How does a small helical protein grip a surface that is part grease, part charge and part loop? The target here, a bacterial DUF4288 domain-containing protein, offers short helices bearing hydrophobic and acidic side chains next to a loop rich in arginine and proline. A binder has to cover the nonpolar patches without leaving polar groups stranded.

The target sequence: MGYVPKDARWYLADVVLEHVIEDDRRNLVHVNTHLVEAASPEEAYKKACELGRSSQRRYLNTDHKRVHVKYRGLRELNVIHDDLEDGVELSFEEIVSVPESRLKRWVKPKKELGVFAPRRPRTRGPNYMPLSVMRDLEAAGFTRADLEGRSGRRRSSRSAGHGKRARPRK

The starting binder, a 68-residue miniprotein with three helices: SEEEDERLIEELEELLKKAVQIYLNGEDEELIEEIYERVREIQKKAGPNDPRFQALFKIYRRLIKYFN

Co-folded model of the target and the binder:
């Protein structure tokens, strides 16, 4: 547990949201990091929990399956010790006795850093896209047939993972 | 010009259709980055107050959240 200055104003909160999808045994977990302004650790905690609770919802995905977004709690809540400005340290992690091979895997070349690396295709993921996205498209004049595309009667060979969406290898 | 705007609108509509098809069918996922780049180029050319572009960009922003 670190020192929390009496005049601390900013905190980082890691909010854990679990997506449970009907007929998919894989849950999908998002850990969202939020910047929270608060005058005390207690206020920061209350605000962070409210962010989590307000993110809970139930809806249908594009396969018409139920999705339940559940707030599971905070993974972490830490204070930012300095003013928010260019270069501010948001958090740190101290790890002792790191083998050389593991350390090398932590350090990436410039081209592999997220902002420079090409986006990699998603290979397998549970379907959490709300059906209302499709309805918004239909309201804008798209037809369901156009949106789904025709893999065509000629093939119908969609190779699917175990989930509700078809994610065949291309 | 109005002709250019109509061409850009049609292209944006096709890009949205492709993005949805990629998500639903899992095909050609490598193309999603090309879609991002092309939409960004259309955004630079689009009139800021044209409701046709604004409506499509709003849907696009909602849709791309699901490709992470």
């Amino acid at each position: 547990m670190g020192y929390v200055p009496k005049d601390a104003r900013w905190y980082l909160a890691d909010v854990v949201l679990e997506h449970v999808i009907e007929d998919d045994r894989r849950n999908l977990v998002h850990v969202n990091t939020h910047l929270v302004e608060a005058a005390s650790p207690e206020e920061a905690y209350k605000k962070a929990c409210e962010l989590g609770r307000s993110s809970q919802r139930r809806y249908l995905n594009t396969d018409h399956k139920r999705v339940h977004v559940k707030y599971r709690g905070l993974r972490e809540l830490n204070v930012i010790h300095d003013d928010l400005e260019d270069g501010v340290e948001l958090s740190f992690e101290e790890i002792v006795s790191v083998p050389e091979s593991r350390l090398k895997r932590w350090v990436k070349p410039k081209k592999e850093l997220g902002v420079f690396a090409p986006r990699r295709p998603r290979t397998r993921g549970p379907n959490y896209m709300p059906l209302s996205v499709m309805r918004d498209l239909e309201a804008a004049g798209f037809t369901r047939a156009d949106l789904e595309g025709r893999s065509g009667r000629r093939r119908s060979s969609r190779s699917a993972g175990h989930g509700k969406r078809a994610r065949p290898r291309k | 010009s109005e002709e250019e705007d109509e061409r850009l609108i049609e292209e944006l509509e096709e890009l949205l259709k492709k993005a949805v098809q990629i998500y639903l069918n899992g095909e050609d996922e490598e193309l999603i980055e090309e879609i991002y780049e092309r939409v960004r180029e259309i955004q630079k050319k689009a009139g800021p107050n044209d409701p046709r572009f604004q409506a499509l960009f709003k849907i696009y922003r909602r849709l791309i959240k699901y490709f992470n």

All structures and shifts in binding described here come from computation, with nothing measured. Each design is compared with the reference, the best so far, which is initially the starting binder.

## Design 1: position 55

Changing alanine 55 to glutamine raises predicted affinity. Ala55, in the binder's third helix, has no steady contact, whereas the longer glutamine reaches the target's Ala140. That reach may explain the gain, though the binder also shifts and trades contacts elsewhere. Gln55 is carried forward in the new reference.

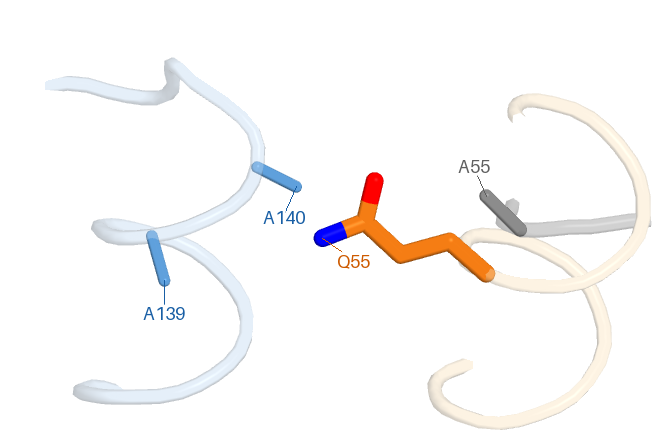
Alanine 55 to glutamine near Ala139 and Ala140, with the old side chain gray, the new one orange and target residues blue. Only one of the repeated predictions is pictured each time, with dashes for its possible hydrogen bonds; a bond that most other predictions lack is treated as absent in the text.

## Design 2: positions 13, 20 and 67

Glutamate 13 to lysine, valine 20 to aspartate and phenylalanine 67 to asparagine together score far below the reference. No reliable bound arrangement emerges. In the reference, Val20 rests against the target's Met134 and Leu147, a costly place to bury a charge. Asp20 is therefore a suspect, but the other changes also alter residues that touch the target.

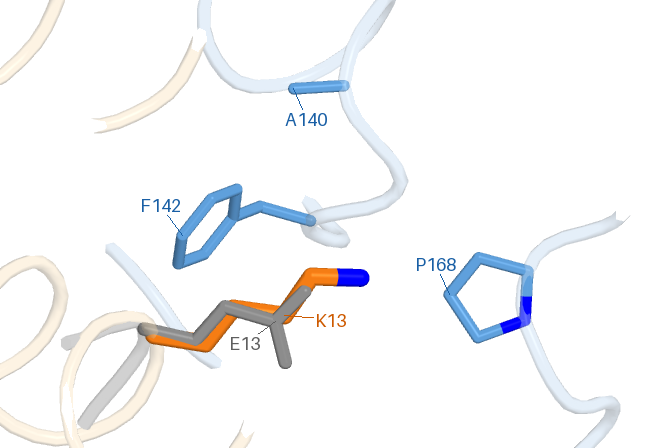
Glutamate 13 to lysine, overlaid on the earlier pose, near the target's Ala140 and Phe142.

## Design 3: positions 18 and 33

With lysine 18 to arginine and glutamate 33 to aspartate, predicted affinity holds about level. Position 18 makes no lasting contact either way. Asp33, in helix 2, trades a hydrogen bond to the backbone of the target's Arg119 for a salt bridge with that residue, apparently an even exchange. The reference stays.

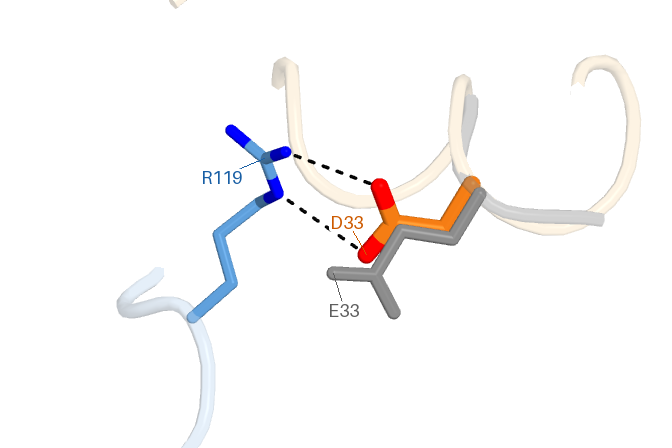
Glutamate 33 to aspartate beside the target's Arg119, with the old binder overlaid on the new pose.

## Design 4: positions 18, 25 and 29

Lysine 18 to arginine, asparagine 25 to glutamine and glutamate 29 to methionine have a positive predicted effect. Asn25 only grazes the target's Glu148, while the longer Gln25 hydrogen-bonds to its backbone and touches Arg150. Glu29 lies against the target's Pro121; Met29 instead runs along Arg122, Thr123 and Arg124, making a backbone-to-backbone hydrogen bond with Arg122.

Methionine plausibly suits this loop because arginine has a nonpolar stem beneath its charged tip. Arg18 still has no steady partner, but credit cannot be divided among the changes. All three enter the reference.

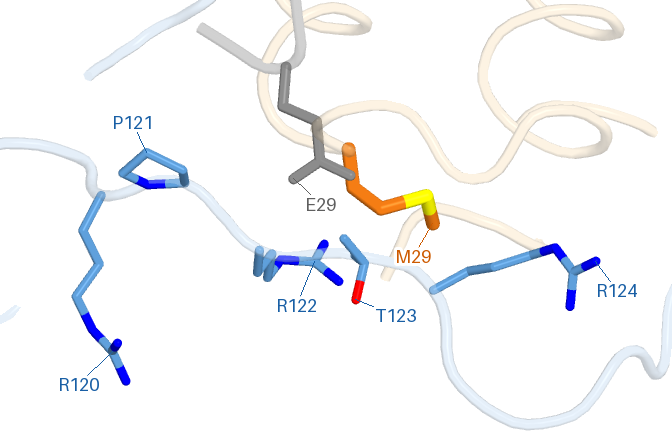
Glutamate 29 to methionine alongside the target's loop from Arg120 to Arg124.

## Design 5: positions 13, 23 and 34

Predicted affinity falls sharply with glutamate 13 to alanine, tyrosine 23 to phenylalanine and glutamate 34 to proline. The complex cannot be modelled with confidence. Phenylalanine lacks the hydroxyl with which Tyr23 hydrogen-bonds to the target's Asn127 and the backbone of Tyr128 and Met129. Proline could also disrupt helix 2, so the hydroxyl is only one candidate cause.

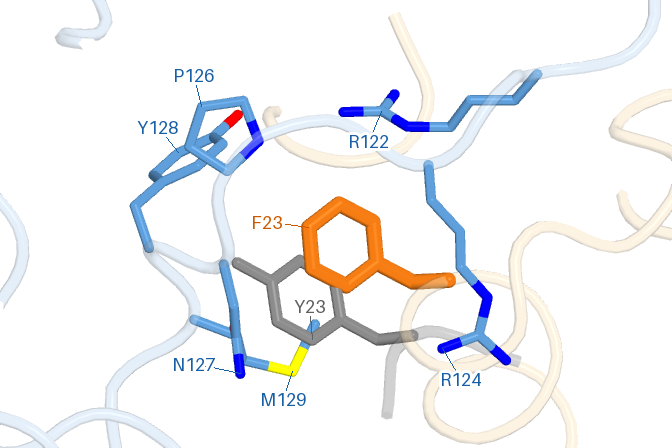
Tyrosine 23 to phenylalanine near the target's Arg124, Asn127, Tyr128 and Met129.

## Design 6: position 32

Isoleucine 32 to valine scores below the reference. Neither residue steadily touches the target, so the contacts offer no explanation. Losing a methylene group might loosen the binder's own packing around helix 2.

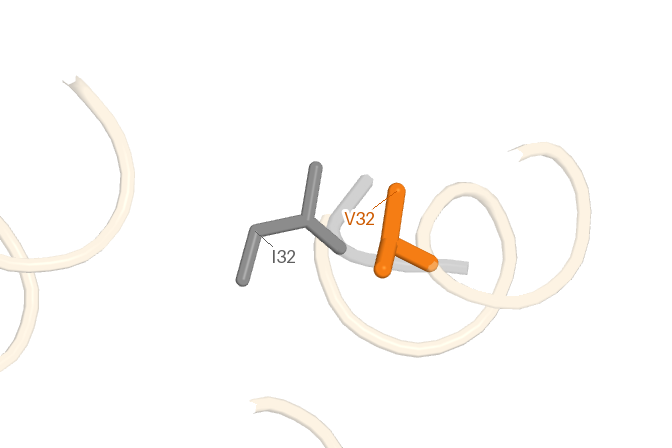
Isoleucine 32 to valine, with no target residue close enough to draw.

## Design 7: position 33

On its own, glutamate 33 to aspartate has a roughly neutral predicted effect. Both acids lie against the target's Arg119 and form a salt bridge with it, suggesting that either length serves. Glu33 stays.

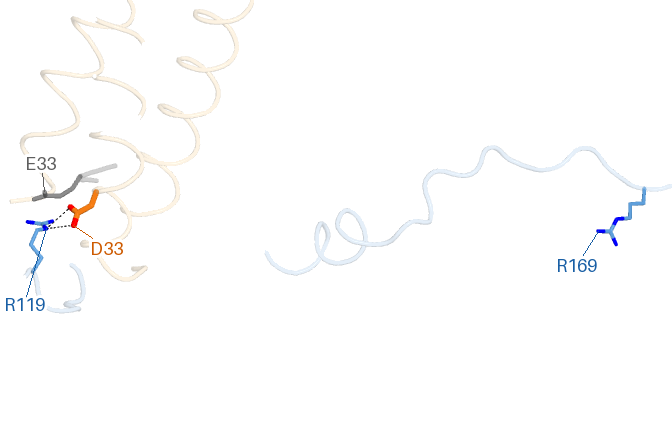
Glutamate 33 to aspartate with the target's Arg119 and Arg169.

## Design 8: positions 27 and 31

Glutamate 27 to proline, paired with leucine 31 to isoleucine, scores far below the reference. Glu27, in the loop after helix 1, brushes the target's Arg122 and Thr123; proline meets Arg124 instead. Position 31 has no steady contact in either form. The binder's Tyr23 loses its packing on Arg124, and its Leu24 leaves Thr62 and Met134, perhaps because a stiffer loop or altered core repositions helix 1.

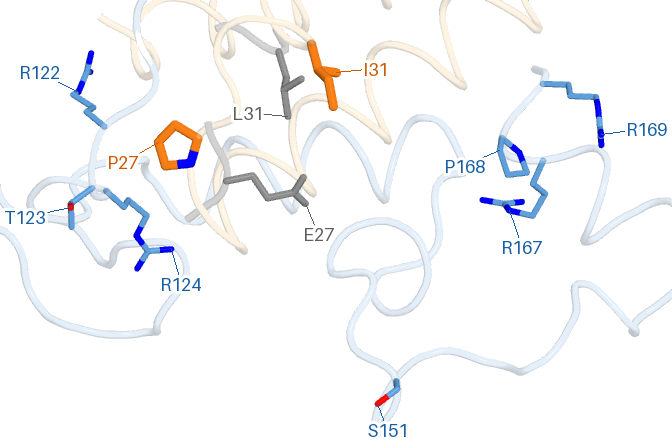
Glutamate 27 to proline and leucine 31 to isoleucine, with target residues including Arg122, Thr123 and Arg124.

## Design 9: positions 38 and 62

Arginine 38 to aspartate and arginine 62 to valine bring a large fall in predicted affinity. Position 38 stays off the interface. Arg62, in helix 3, hydrogen-bonds to the target's Ser132, covers Val133 and forms a salt bridge with Asp136. Short, uncharged valine merely skims Val133. Losing those polar links is the likeliest cause, although the charge reversal at 38 may contribute.

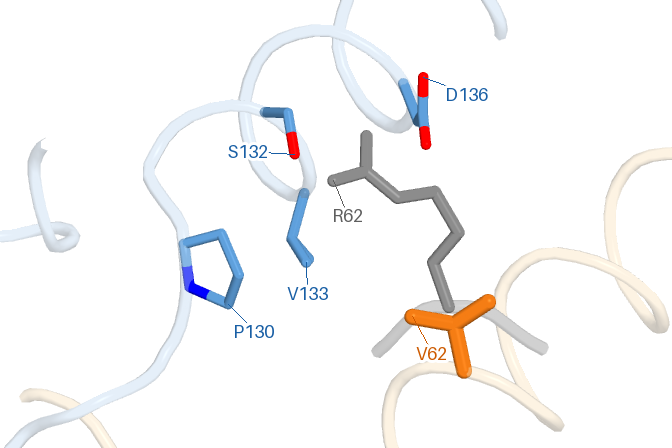
Arginine 62 to valine facing the target's Ser132, Val133 and Asp136.

## Design 10: positions 23 and 66

The predicted effect of tyrosine 23 to serine with tyrosine 66 to isoleucine is strongly negative. Serine retains a hydroxyl but has little reach: Tyr23's hydrogen bonds disappear, leaving faint contact with the target's Met129. Tyr66 spans the target's Tyr128, Met129 and Pro130, whereas isoleucine meets only Pro130. Broad rings seem to suit this loop, though their separate contributions are unresolved.

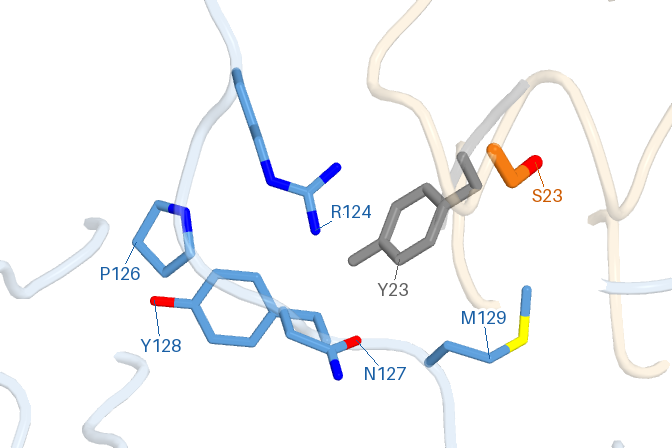
Tyrosine 23 to serine beside the target's Arg124, Asn127, Tyr128 and Met129.

## Design 11: positions 13 and 66

Combining glutamate 13 to tyrosine with tyrosine 66 to glycine lowers predicted affinity steeply. No dependable pose is found. Glycine removes the ring covering the target's Tyr128 to Pro130, and it tends to destabilize helices. Glu13, which leans on the target's Phe142, has now been replaced in three designs with this outcome, but never alone.

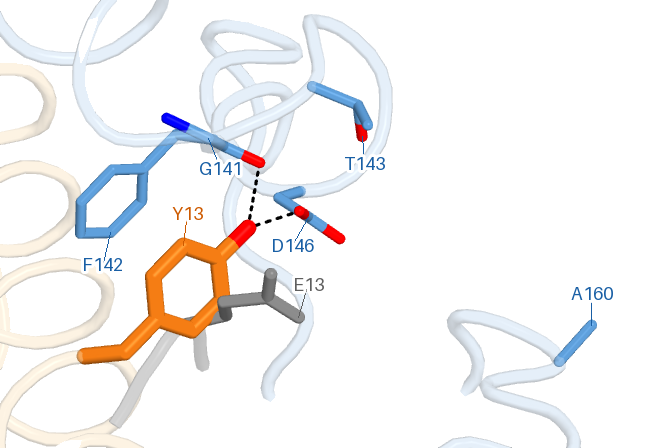
Glutamate 13 to tyrosine near the target's Phe142, Thr143 and Asp146.

## Design 12: positions 14, 65 and 68

Glutamate 14 to aspartate, lysine 65 to tryptophan and asparagine 68 to lysine score far below the reference. Again the binder's placement is uncertain. In the reference, Glu14 has no steady partner, Lys65 grazes the target's Tyr128, and Asn68's backbone hydrogen-bonds to the target's Arg122. Bulky tryptophan or a positive charge near that arginine could interfere, but both ideas are speculative.

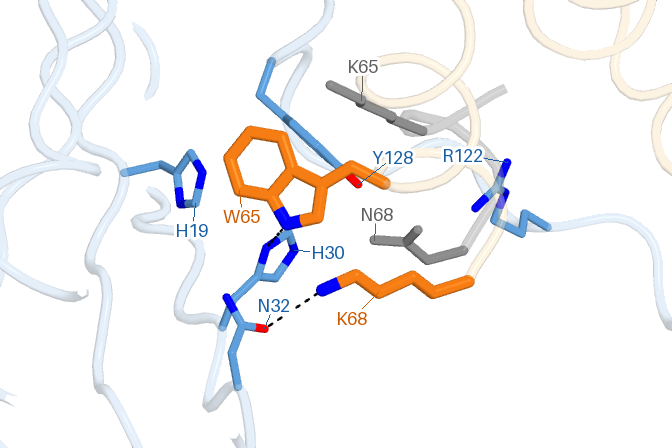
Asparagine 68 to lysine and lysine 65 to tryptophan, with target residues including Arg122 and Tyr128.

## Design 13: position 24

Predicted affinity drops a long way when the only change is leucine 24 to phenylalanine. Leu24, late in helix 1, fits against the target's Thr62, Met134 and Glu148. Phenylalanine keeps the first two but loses Glu148, and the binder's neighboring Tyr23 and Gln25 each give up a hydrogen bond. The rigid ring probably nudges the helix out of place.

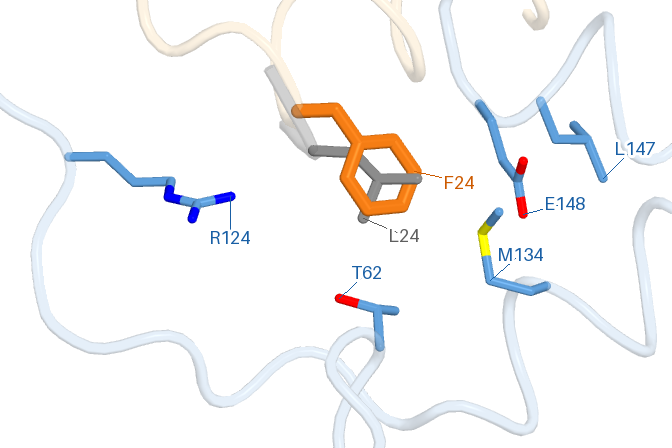
Leucine 24 to phenylalanine among the target's Thr62, Met134, Leu147 and Glu148.

## Design 14: positions 14 and 65

Glutamate 14 to glutamine and lysine 65 to arginine score about even with the reference. Position 14 still lacks a steady contact, and Arg65 brushes the target's Tyr128 just as lysine does. These mild substitutions at the margins appear tolerated, but neither is kept.

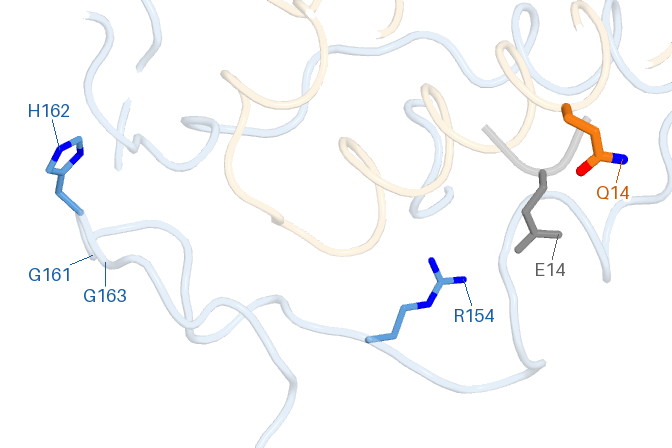
Glutamate 14 to glutamine with the target's Arg154, Gly161, His162 and Gly163.

## Design 15: positions 16, 18 and 34

Leucine 16 to phenylalanine, arginine 18 to tyrosine and glutamate 34 to threonine have a large negative predicted effect. Leu16 touches both Leu137 and Phe142 on the target, while phenylalanine retains only Phe142. The other two positions remain out of contact, yet the binder shifts and its Glu33 loses the salt bridge to Arg119. A poorly fitting ring could be responsible, as could threonine's weaker helix preference.

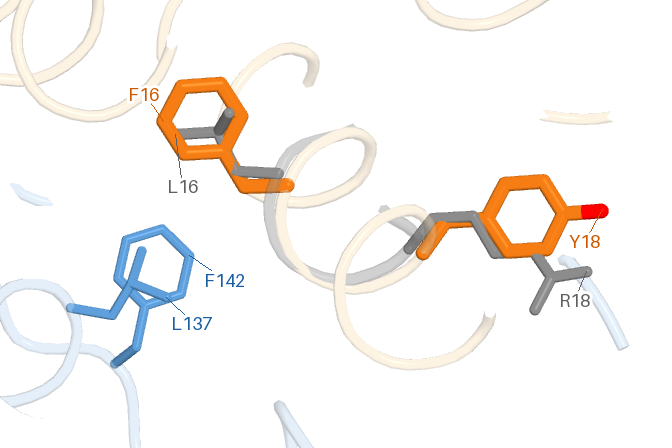
Leucine 16 to phenylalanine by the target's Leu137 and Phe142, with the old binder overlaid on the new pose.

## Design 16: positions 30 and 56

With glutamate 30 to valine and leucine 56 to isoleucine, the binder scores far below the reference. Val30 still touches the target's Arg119, but offers it no negative charge. Ile56 loses leucine's contact with the target's Phe142. Both new residues branch close to the backbone, which helices generally disfavor, and either could account for the drop.

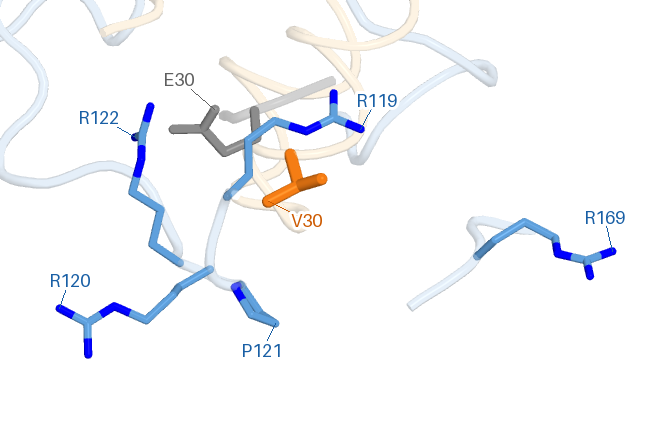
Glutamate 30 to valine beside the target's Arg119 to Arg122.

## Design 17: positions 28 and 62

Predicted affinity rises with aspartate 28 to tyrosine and arginine 62 to lysine. Asp28, in the binder's first loop, touches the target's Pro121 and hydrogen-bonds to the backbone of Arg122. Tyrosine gives up that bond but spreads across Pro121, Arg122 and Thr123. Lys62 preserves a hydrogen bond to Ser132, contact with Val133 and the salt bridge to Asp136, and the binder's Leu63 now reaches Val133 too.

Wider coverage of the target's loop is a plausible source of the gain, though neither change is tested alone. Both are carried into the new reference.

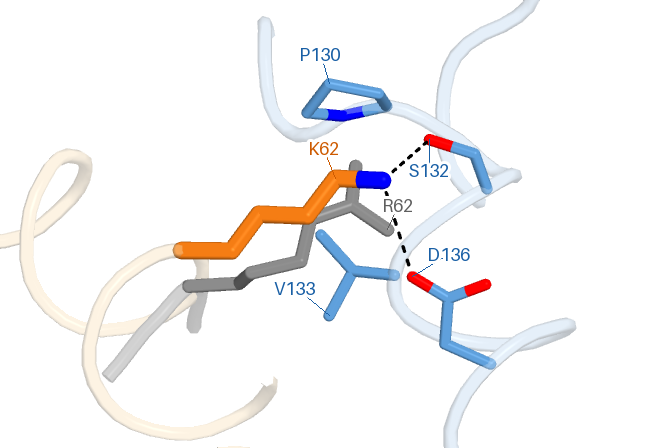
Arginine 62 to lysine facing the target's Ser132, Val133 and Asp136.

## Design 18: positions 17, 30 and 33

Lysine 17 to glutamine, glutamate 30 to serine and glutamate 33 to isoleucine send predicted affinity far down. Gln17 adds the target's Asp146 and Leu147 to lysine's contact with Phe142. However, Glu30's hold on Arg119 and Pro121 disappears, as does Glu33's salt bridge to Arg119. Removing both acids probably frees helix 2 from this basic loop.

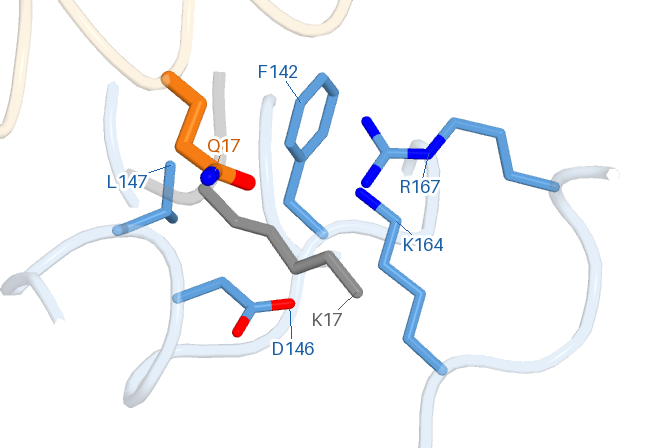
Lysine 17 to glutamine near the target's Phe142, Asp146 and Leu147.

## Design 19: position 24

Tried in the updated reference, leucine 24 to phenylalanine lowers predicted affinity, though less severely than before. The ring again keeps the target's Thr62 and Met134 while losing Glu148. The binder's Tyr23 loses its hydrogen bonds to the backbone of Tyr128 and Met129, supporting the idea that extra bulk here displaces a neighbor.

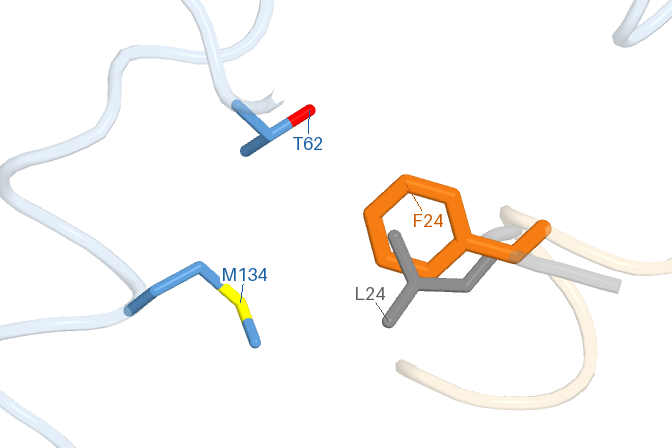
Leucine 24 to phenylalanine by the target's Thr62 and Met134, with the old binder overlaid on the new pose.

## What this target wants

Design 17 is the best overall, with a confidently modelled interface and predicted affinity far above the start. It carries Arg18, Gln25, Tyr28, Met29, Gln55 and Lys62.

Its sequence: SEEEDERLIEELEELLKRAVQIYLQGEYMELIEEIYERVREIQKKAGPNDPRFQQLFKIYRKLIKYFN

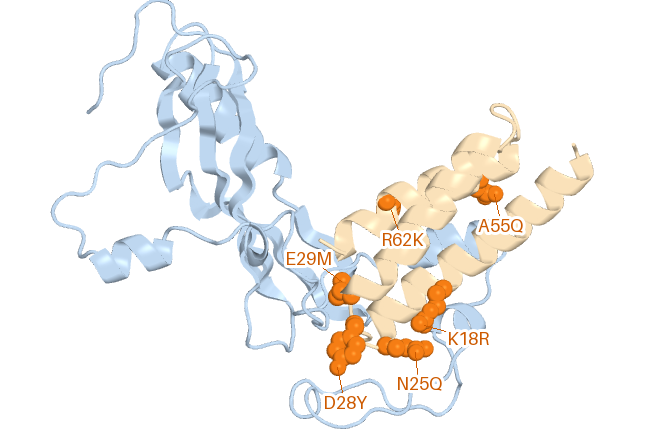
The whole final complex, with the target pale blue, the binder pale orange and side chains that differ from the start as orange spheres.

On the target's hydrophobic patch, the predictions favor aliphatic binder residues: Leu16 and Leu56 against Phe142, Val20 and Leu24 against Met134, and Ile59 against Leu137. Around its edge, they favor glutamine at 55 to reach Ala140, glutamine at 25 to bond with Glu148's backbone, and lysine or arginine at 62 to pair with Asp136.

Along the target's loop, they favor tyrosines at binder positions 23 and 66 near Tyr128 and Met129, broad side chains such as Tyr28 and Met29 over Pro121 to Arg124, and acids at 30 and 33 beside Arg119. Glutamate and aspartate both serve at 33.

The clearest things to avoid are phenylalanine at 24 and valine at 32, each predicted to weaken binding on its own. With less certainty, because the changes come in groups, the predictions also discourage a charge at 20, replacing Glu13, shrinking either interface tyrosine at 23 or 66, removing the charges that face Arg119 and Asp136, and placing proline in or just before helix 2.